User: What is the target?

Expert: It is the putative non-heme bromoperoxidase BpoC, possibly just one domain of it.

User: The binder is an 88-residue minibinder. These are the sequences.

Target: MNLNVPQFLSYSRDGLQLAYFDEGDPSGFPVLLIHGFASSASVNWVHPGWVKTLGDAGYRVIALDNRGHGASDKPHDADAYYPATMAADAIGLLDHLGISEAHVMGYSMGARVSAFVGMAHPERVRSLVFGGLGIGMVDGVGDWDPIADALRAPSLDVVTHERGRMFRAFADQTKSDRIALAACIETSRVLVTRQEAAKIDIPTLIAVGTKDDIAGSGEELAQLMPHAKAIDIPGRDHMLAVGDRVFKAAVLEFYRDLDA

Starting binder: MKKLARKLIKFLDENFPDGEELDISELKRLMRKVFRRFSDDDDDDDDLDNITEDDFNRFVYYIFDSLDSDDTITVKQILAILRFFKVL

Predicted structure:
Amino acid sequence: MNLNVPQFLSYSRDGLQLAYFDEGDPSGFPVLLIHGFASSASVNWVHPGWVKTLGDAGYRVIALDNRGHGASDKPHDADAYYPATMAADAIGLLDHLGISEAHVMGYSMGARVSAFVGMAHPERVRSLVFGGLGIGMVDGVGDWDPIADALRAPSLDVVTHERGRMFRAFADQTKSDRIALAACIETSRVLVTRQEAAKIDIPTLIAVGTKDDIAGSGEELAQLMPHAKAIDIPGRDHMLAVGDRVFKAAVLEFYRDLDA
Amino acid sequence: MKKLARKLIKFLDENFPDGEELDISELKRLMRKVFRRFSDDDDDDDDLDNITEDDFNRFVYYIFDSLDSDDTITVKQILAILRFFKVL
């Protein structure tokens, strides 16, 4: 099967229609992919070549557009975007597809959601991969409230915060649902406590770019978790690390080692 | 990505007034020309920032996925987007 353009399907969750694709080897072990903030399954997983890489290795490749993103419904209520709620969307997709257990990989916000999948439903998760999020899972990734304020503002003219202006201009130009994105910022940043991280007894790979100034140290997070290891993605910032060949090779090796 | 964004910002600032409108297909073509020249330049000080063809294609896709090919964008608007990638 040619994996260049996935066919998107939908399923129902909490009164929402959520978009997903189910590609690769239908008889392969499933990998569930969870994209980051202001991204989509296509942007995070298809165009960087993840679907092709995993499909060529014999995996079944499943990804959703998170609520508030892509082709999925975009509620404006901030209470819609807690990581536990988004994790339940991911589990709901596995239920919809009849999948009892999967590898789960997330990038940035998606890594945080993946951690919540593993905490709530460890029996459903063969392994975790956290891309682009290290100790920021526990310590936070900085103050994003001004960015949420900028996304909600009536016009760019009243936004004075420099980074907020840049996020607002980006959302306006990409025609994103800026109110849904603001709502997502407000509640999707619930931290995993050190005690919670210590209880994640799932084999975990953490991958962070060496020039990523958002994620925090992957090694520091790995040291809090009983079965985690961290790798560096050489020379990559937060955006470039997503599709890096070192990251892809490390994930494939990690999956192969779990079979040993 | 920061380095590519910086090069594109410089090119657009030097060659177009802020209010000029460019159609999306023309802008994509200009961005690729700048990328090709950047890829040919071997005197960069930061050899850890090599941008591959696949990196460039993903960057273009991220910016323009939600826009129709017959839309236009002002130079001011595309500069704002590129500055977003500079701060990430």
């Amino acid at each position: 099967m040619n994996l260049n353009v996935p066919q998107f399907l939908s399923y129902s969750r909490d009164g929402l229609q959520l978009a997903y694709f189910d590609e690769g080897d239908p008889s392969g072990f499933p990998v569930l992919l969870i994209h980051g903030f202001a991204s989509s399954a296509s942007v995070n997983w298809v165009h960087p070549g993840w679907v092709k890489t995993l499909g060529d290795a014999g995996y079944r490749v499943i990804a959703l557009d998170n609520r508030g993103h892509g082709a999925s419904d975009k509620p404006h209520d901030a209470d819609a975007y807690y990581p536990a709620t988004m994790a339940a969307d991911a589990i709901g997709l596995l239920d919809h597809l009849g999948i009892s257990e999967a590898h789960v990989m997330g990038y940035s916000m998606g890594a945080r959601v993946s951690a919540f999948v593993g905490m709530a439903h460890p029996e459903r998760v063969r392994s975790l991969v956290f891309g682009g999020l290290g100790i920021g899972m526990v310590d936070g990734v900085g103050d994003w409230d001004p960015i949420a304020d900028a996304l909600r503002a009536p016009s760019l003219d009243v936004v004075t915060h420099e980074r907020g202006r840049m996020f607002r201009a980006f959302a306006d130009q990409t025609k994103s649902d800026r109110i849904a994105l603001a709502a997502c910022i407000e509640t999707s940043r619930v931290l995993v406590t050190r005690q919670e991280a210590a209880k994640i007894d799932i084999p975990t790979l953490i991958a962070v770019g060496t020039k990523d100034d958002i994620a925090g140290s992957g090694e520091e997070l790995a040291q809090l978790m009983p079965h985690a290891k961290a790798i560096d993605i050489p020379g990559r910032d937060h955006m470039l690390a997503v599709g890096d060949r070192v990251f892809k090779a490390a994930v494939l090796e990690f999956y192969r080692d779990l079979d040993a | 990505m920061k380095k590519l964004a910086r090069k594109l910002i410089k090119f657009l600032d030097e060659n177009f007034p802020d209010g000029e409108e460019l159609d999306i297909s023309e802008l994509k073509r200009l961005m690729r020309k700048v990328f090709r020249r950047f890829s040919d330049d071997d005197d960069d000080d930061d050899d850890l920032d090599n941008i591959t063809e696949d990196d460039f294609n993903r960057f273009v896709y991220y910016i323009f996925d939600s826009l129709d090919s017959d839309d236009t964008i002002t130079v001011k608007q595309i500069l704002a987007i590129l500055r977003f990638f500079k701060v990430l």

Where is the site?

Expert: It spans target helices around Val43, Phe167 and Met239, plus nearby loops, though the starting binder has no reliable placement. All structures and effects here come from comparing computed models, not from measurement.

User: Is Ser66Asn, in the binder's third helix, bad news for binding?

Expert: Yes, predicted binding suffers. Neither version docks convincingly, so the result is uncertain and contacts cannot explain it.

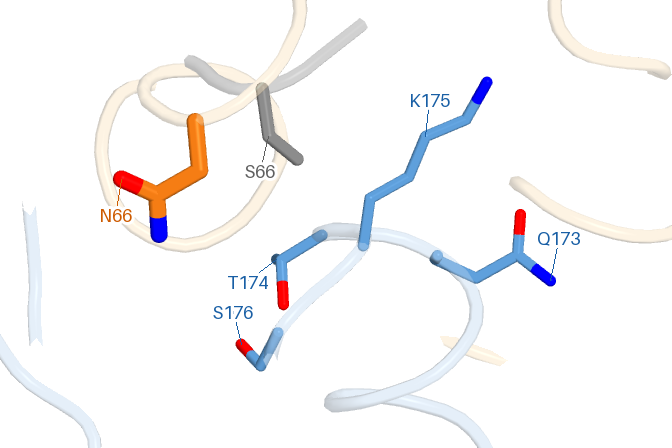
Ser66Asn near target Gln173, Thr174 and Lys175, with the old side chain gray, the new one orange and target residues blue. Only one of the repeated predictions is pictured each time, with dashes for its possible hydrogen bonds; the text goes by what most predictions agree on, which may be fewer bonds.

User: Will the target be bound less tightly after Ala80Trp/Leu88Trp?

Expert: Yes, less tightly, in a tentative prediction. Enlarging these fourth-helix and tail residues still leaves the binder without a settled position.

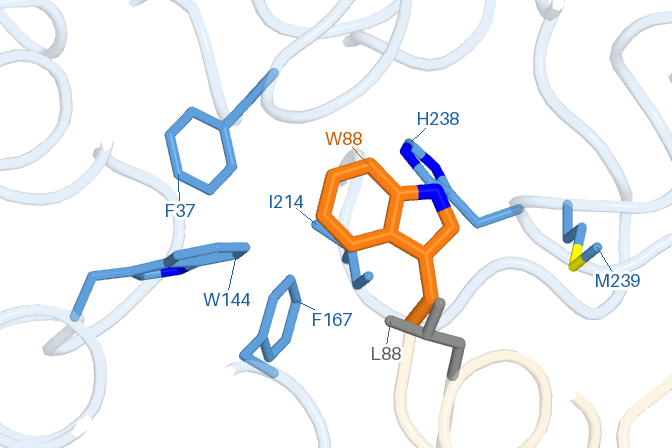
Leu88Trp near target Trp144, Phe167 and Met239.

User: Does Leu48Ile/Phe84Trp leave the target bound more firmly than the parent sequence does?

Expert: No, less firmly, the model suggests. These loop and fourth-helix substitutions yield no trustworthy interface to interpret.

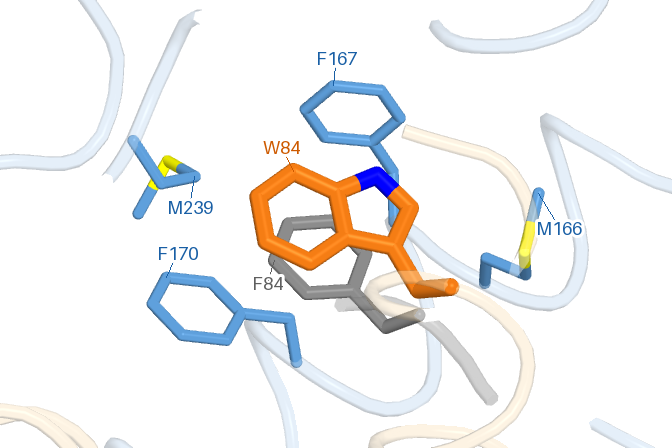
Phe84Trp near target Met166, Phe167 and Phe170.

User: Does the Asp55Gln/Ser66Asn variant bind more tightly?

Expert: No, predicted binding is weaker, again with doubtful placement after these third-helix changes. The starting binder remains the parent sequence.

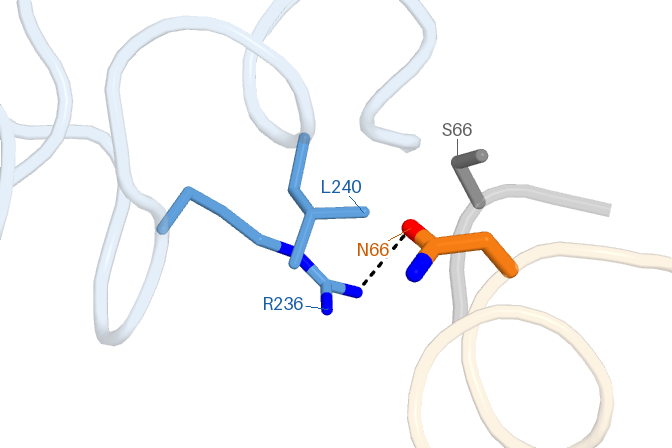
Ser66Asn, with the old binder laid onto the new pose and target Arg236 and Leu240 drawn.

User: Is Arg58Trp bad news for binding?

Expert: No, predicted binding rises sharply. Where arginine gave no dependable pose, this third-helix tryptophan rests against target Val43, His47, Pro48 and Met239 and hydrogen-bonds to the Val43 backbone. A broad, rigid ring probably suits this largely nonpolar patch better than a flexible, charged chain. This becomes the parent sequence.

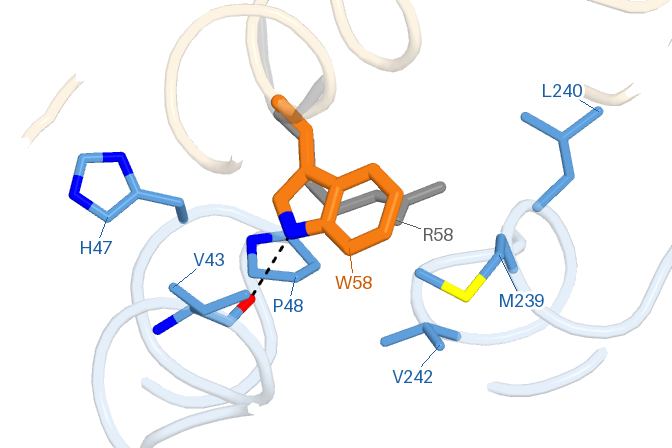
Arg58Trp beside target Val43, His47, Pro48 and Met239.

User: Will Ser66Asn/Phe85Tyr loosen the hold on the target?

Expert: Yes, a looser hold is expected. Asn66 touches target Phe170 and Thr174 but lacks serine's hydrogen bond to the Thr174 backbone. In the fourth helix, Tyr85 keeps phenylalanine's contact with target Met239 and loses Phe170. Either substitution could be responsible.

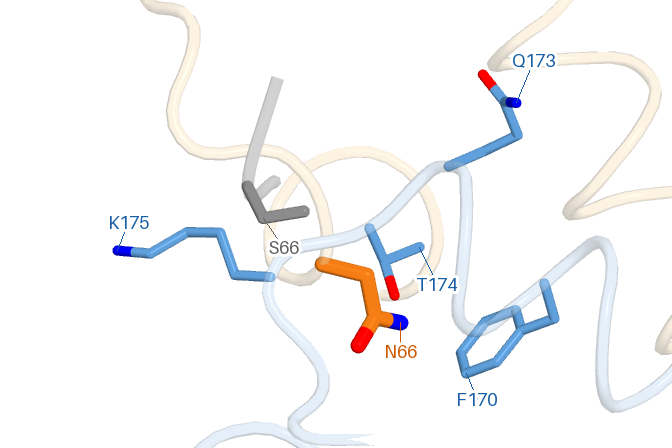
Ser66Asn beside target Phe170, Gln173 and Thr174.

User: Does Ala80Lys/Phe84His leave the target held more firmly?

Expert: No, far less firmly in the prediction, and the pose becomes unreliable. Binder Ala80 grazed target Met166 and Ala169, while Phe84 lay against target Met166, Phe167 and Phe170. Charged or polar groups plausibly suit this greasy surface poorly, though the two effects cannot be separated.

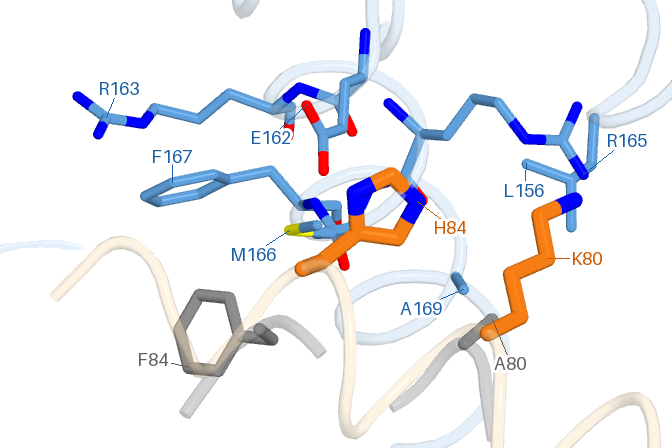
Ala80Lys/Phe84His laid onto the earlier design's pose, near target Met166, Phe167 and Ala169.

User: Does the Ala80Leu variant bind more tightly?

Expert: No, computed binding is essentially unchanged. Leucine meets target Ala169 more fully, but binder Met1 and Lys2 lose their backbone hydrogen bonds to target Asp237, perhaps offsetting that. It is not carried forward.

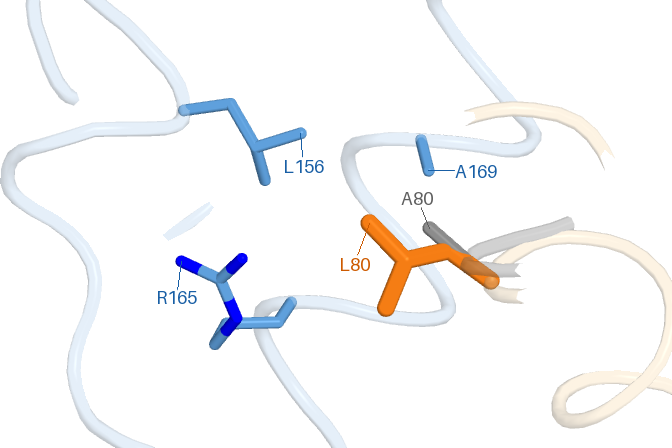
Ala80Leu beside target Leu156, Arg165 and Ala169.

User: Is Arg83His/Leu88Ala bad news?

Expert: No, the prediction is neutral. His83, in the fourth helix, touches target Met166 as arginine did. Leu88 leaned on target Met239, whereas alanine only brushes it, Phe167 and Ile214. Both positions seem tolerant, and the parent sequence stays.

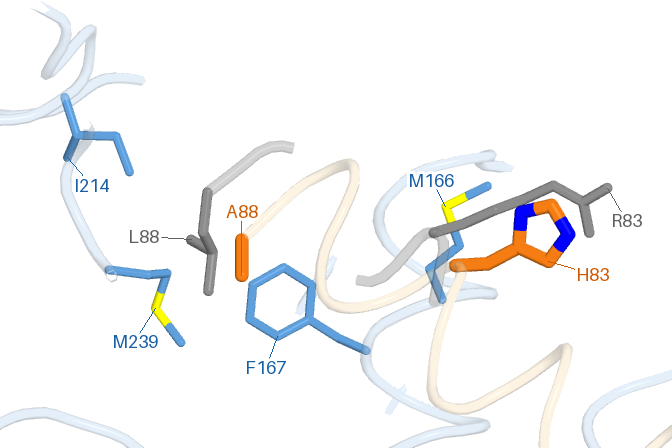
Arg83His/Leu88Ala near target Met166, Phe167, Ile214 and Met239.

User: Will the target be bound less tightly after Tyr61Leu/Leu88Met?

Expert: No, much more tightly, according to the model. In the third helix, Leu61 still touches target His47 but gives up tyrosine's hydrogen bond to it and its contacts with Ser42 and Val43. Binder Asp65 now reaches those two residues, and binder Phe59 gains target Leu240. Met88 adds target Phe167 to its Met239 contact.

A smaller residue at 61 may make room for Asp65, and flexible methionine may fit the nonpolar patch better, but neither is tested alone. Both join Trp58 in the parent sequence.

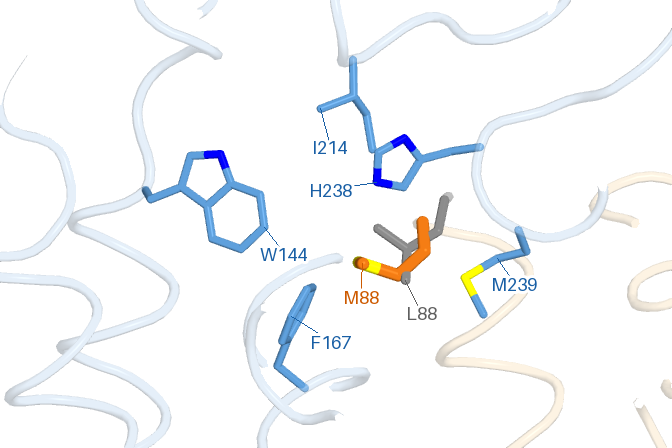
Leu88Met beside target Trp144, Phe167 and Met239.

User: Does Met1Arg/Val87Asn give a firmer hold?

Expert: No, the modelled hold is far weaker. The binder's Met1 lay against target Met239 and Leu240 and bonded through its backbone to Asp237; arginine makes no lasting contact. At the end of the fourth helix, Asn87 keeps valine's backbone bond to target Arg163 and its Met166 contact, but no longer nestles against Arg163 or Phe167. Lost nonpolar packing at either position could explain it.

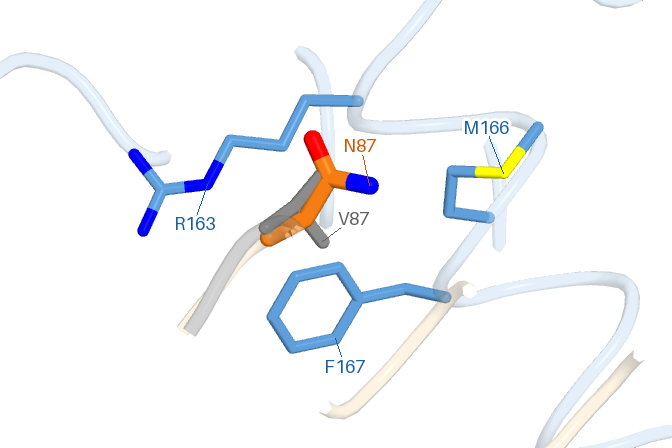
Val87Asn beside target Arg163, Met166 and Phe167.

User: Does Ser66Asn alone bind more tightly than this parent sequence?

Expert: No, predicted binding is much weaker. Serine here only skimmed target Val43 and Thr174. Asparagine presses against Thr174 and gains a backbone-to-backbone bond with target Lys175, but binder Asp65 loses its hydrogen bond to target Ser42, and binder Phe59 leaves target Leu240. The larger side chain may nudge the helix away from better contacts.

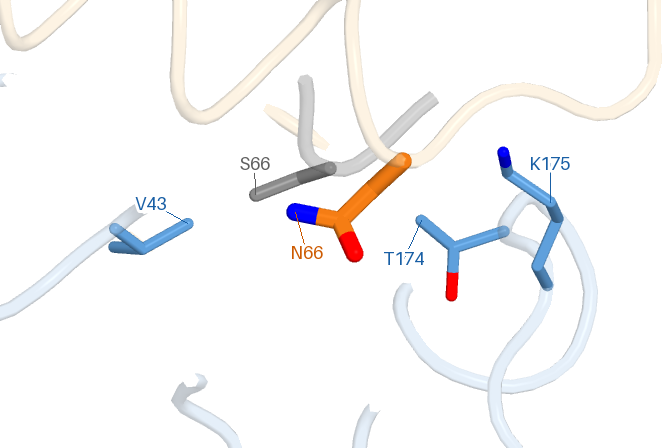
Ser66Asn beside target Val43, Thr174 and Lys175.

User: Is Ser25Glu/Phe85Tyr bad news for binding?

Expert: Yes, computed binding suffers. Position 25, in the second helix, stays off the target, and either ring at 85 touches target Met239. Binder Met1 and Lys2 lose their bonds to target Asp237, but that also happened harmlessly with Ala80Leu, so the cause is unclear.

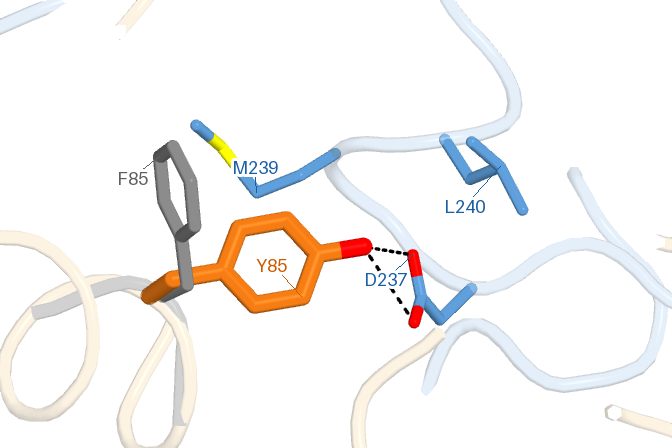
Phe85Tyr beside target Asp237, Met239 and Leu240.

User: Will the target be bound less tightly after Phe85Tyr by itself?

Expert: Yes, far less tightly in the model. The ring still meets target Met239, but binder Met1, Trp58 and Phe59 lose target Met239, Val242 and Leu240, respectively. The added hydroxyl may disturb this closely packed nonpolar cluster.

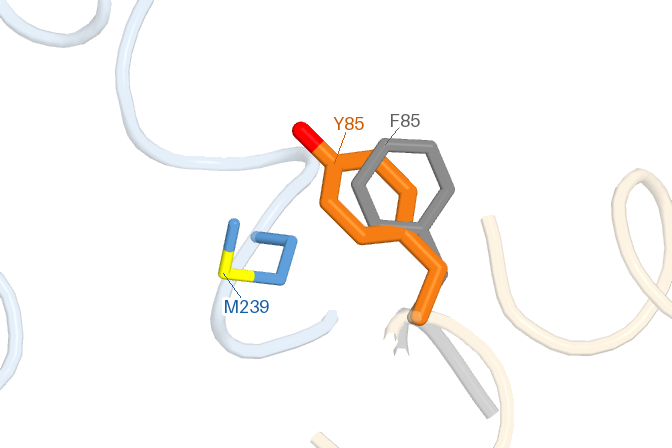
Phe85Tyr beside target Met239.

User: Does Asp70Lys/Phe85Tyr leave the target bound more firmly?

Expert: No, it is predicted to be bound much less firmly. The binder's loop residue Asp70 touched target Leu3, whereas lysine only grazes the target's Met1. Tyr85 keeps target Met239 and adds a hydrogen bond to Asp237, evidently without rescuing the variant. Since tyrosine alone does comparable harm, the lysine's role is uncertain.

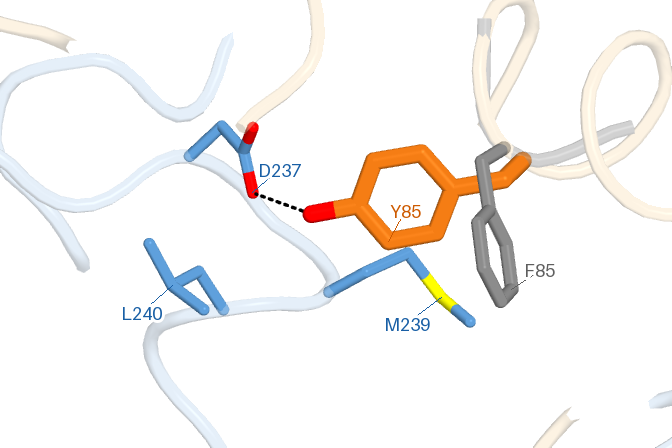
Phe85Tyr beside target Asp237, Met239 and Leu240.

User: Does the Asp65Gly variant bind more tightly?

Expert: No, expected binding is far weaker. This third-helix aspartate hydrogen-bonded to target Ser42 and His47 and lay against Leu3 and Val43. Glycine keeps no steady contact, and the pose shifts. Removing the carboxylate probably removes an anchor, and glycine may also destabilize the helix.

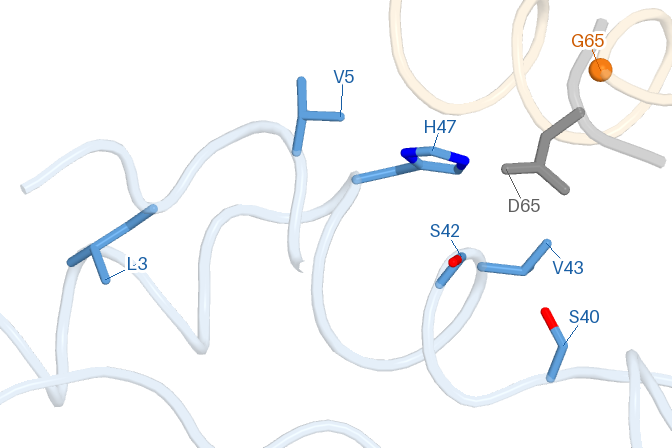
Asp65Gly near target Leu3, Ser42, Val43 and His47.

User: Which design is best overall?

Expert: The one carrying Arg58Trp/Tyr61Leu/Leu88Met. It has a confidently modelled interface and is predicted to bind far better than the start.

Final binder: MKKLARKLIKFLDENFPDGEELDISELKRLMRKVFRRFSDDDDDDDDLDNITEDDFNWFVLYIFDSLDSDDTITVKQILAILRFFKVM

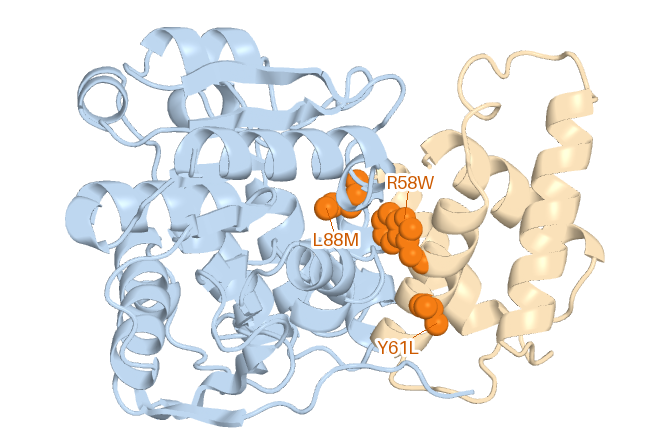
The final complex, with the target pale blue, the binder pale orange and the side chains that differ from the start as orange spheres.

User: What does this target want from a binder?

Expert: The predictions favor nonpolar packing from the third and fourth helices, with a polar anchor. They favor tryptophan at binder position 58, against target His47, Pro48 and Val242; phenylalanine at 85, against target Met239; and aspartate at 65, bonding to target Ser42 and His47. Leu61 and Met88 are favored as a pair.

Binder Met1, Phe84 and Val87 look best left nonpolar, although that evidence comes from paired substitutions. Binder Phe59 and Tyr62 also cover target Met239, and Lys2, Asp47, Asp54 and Asp55 form salt bridges with target Asp213, Lys211, Arg245 and Arg236, respectively, but their individual worth is untested.

The models argue against asparagine at 66, tyrosine at 85 and glycine at 65, and more tentatively against adding polar or charged groups opposite target Met166, Phe167 and Phe170.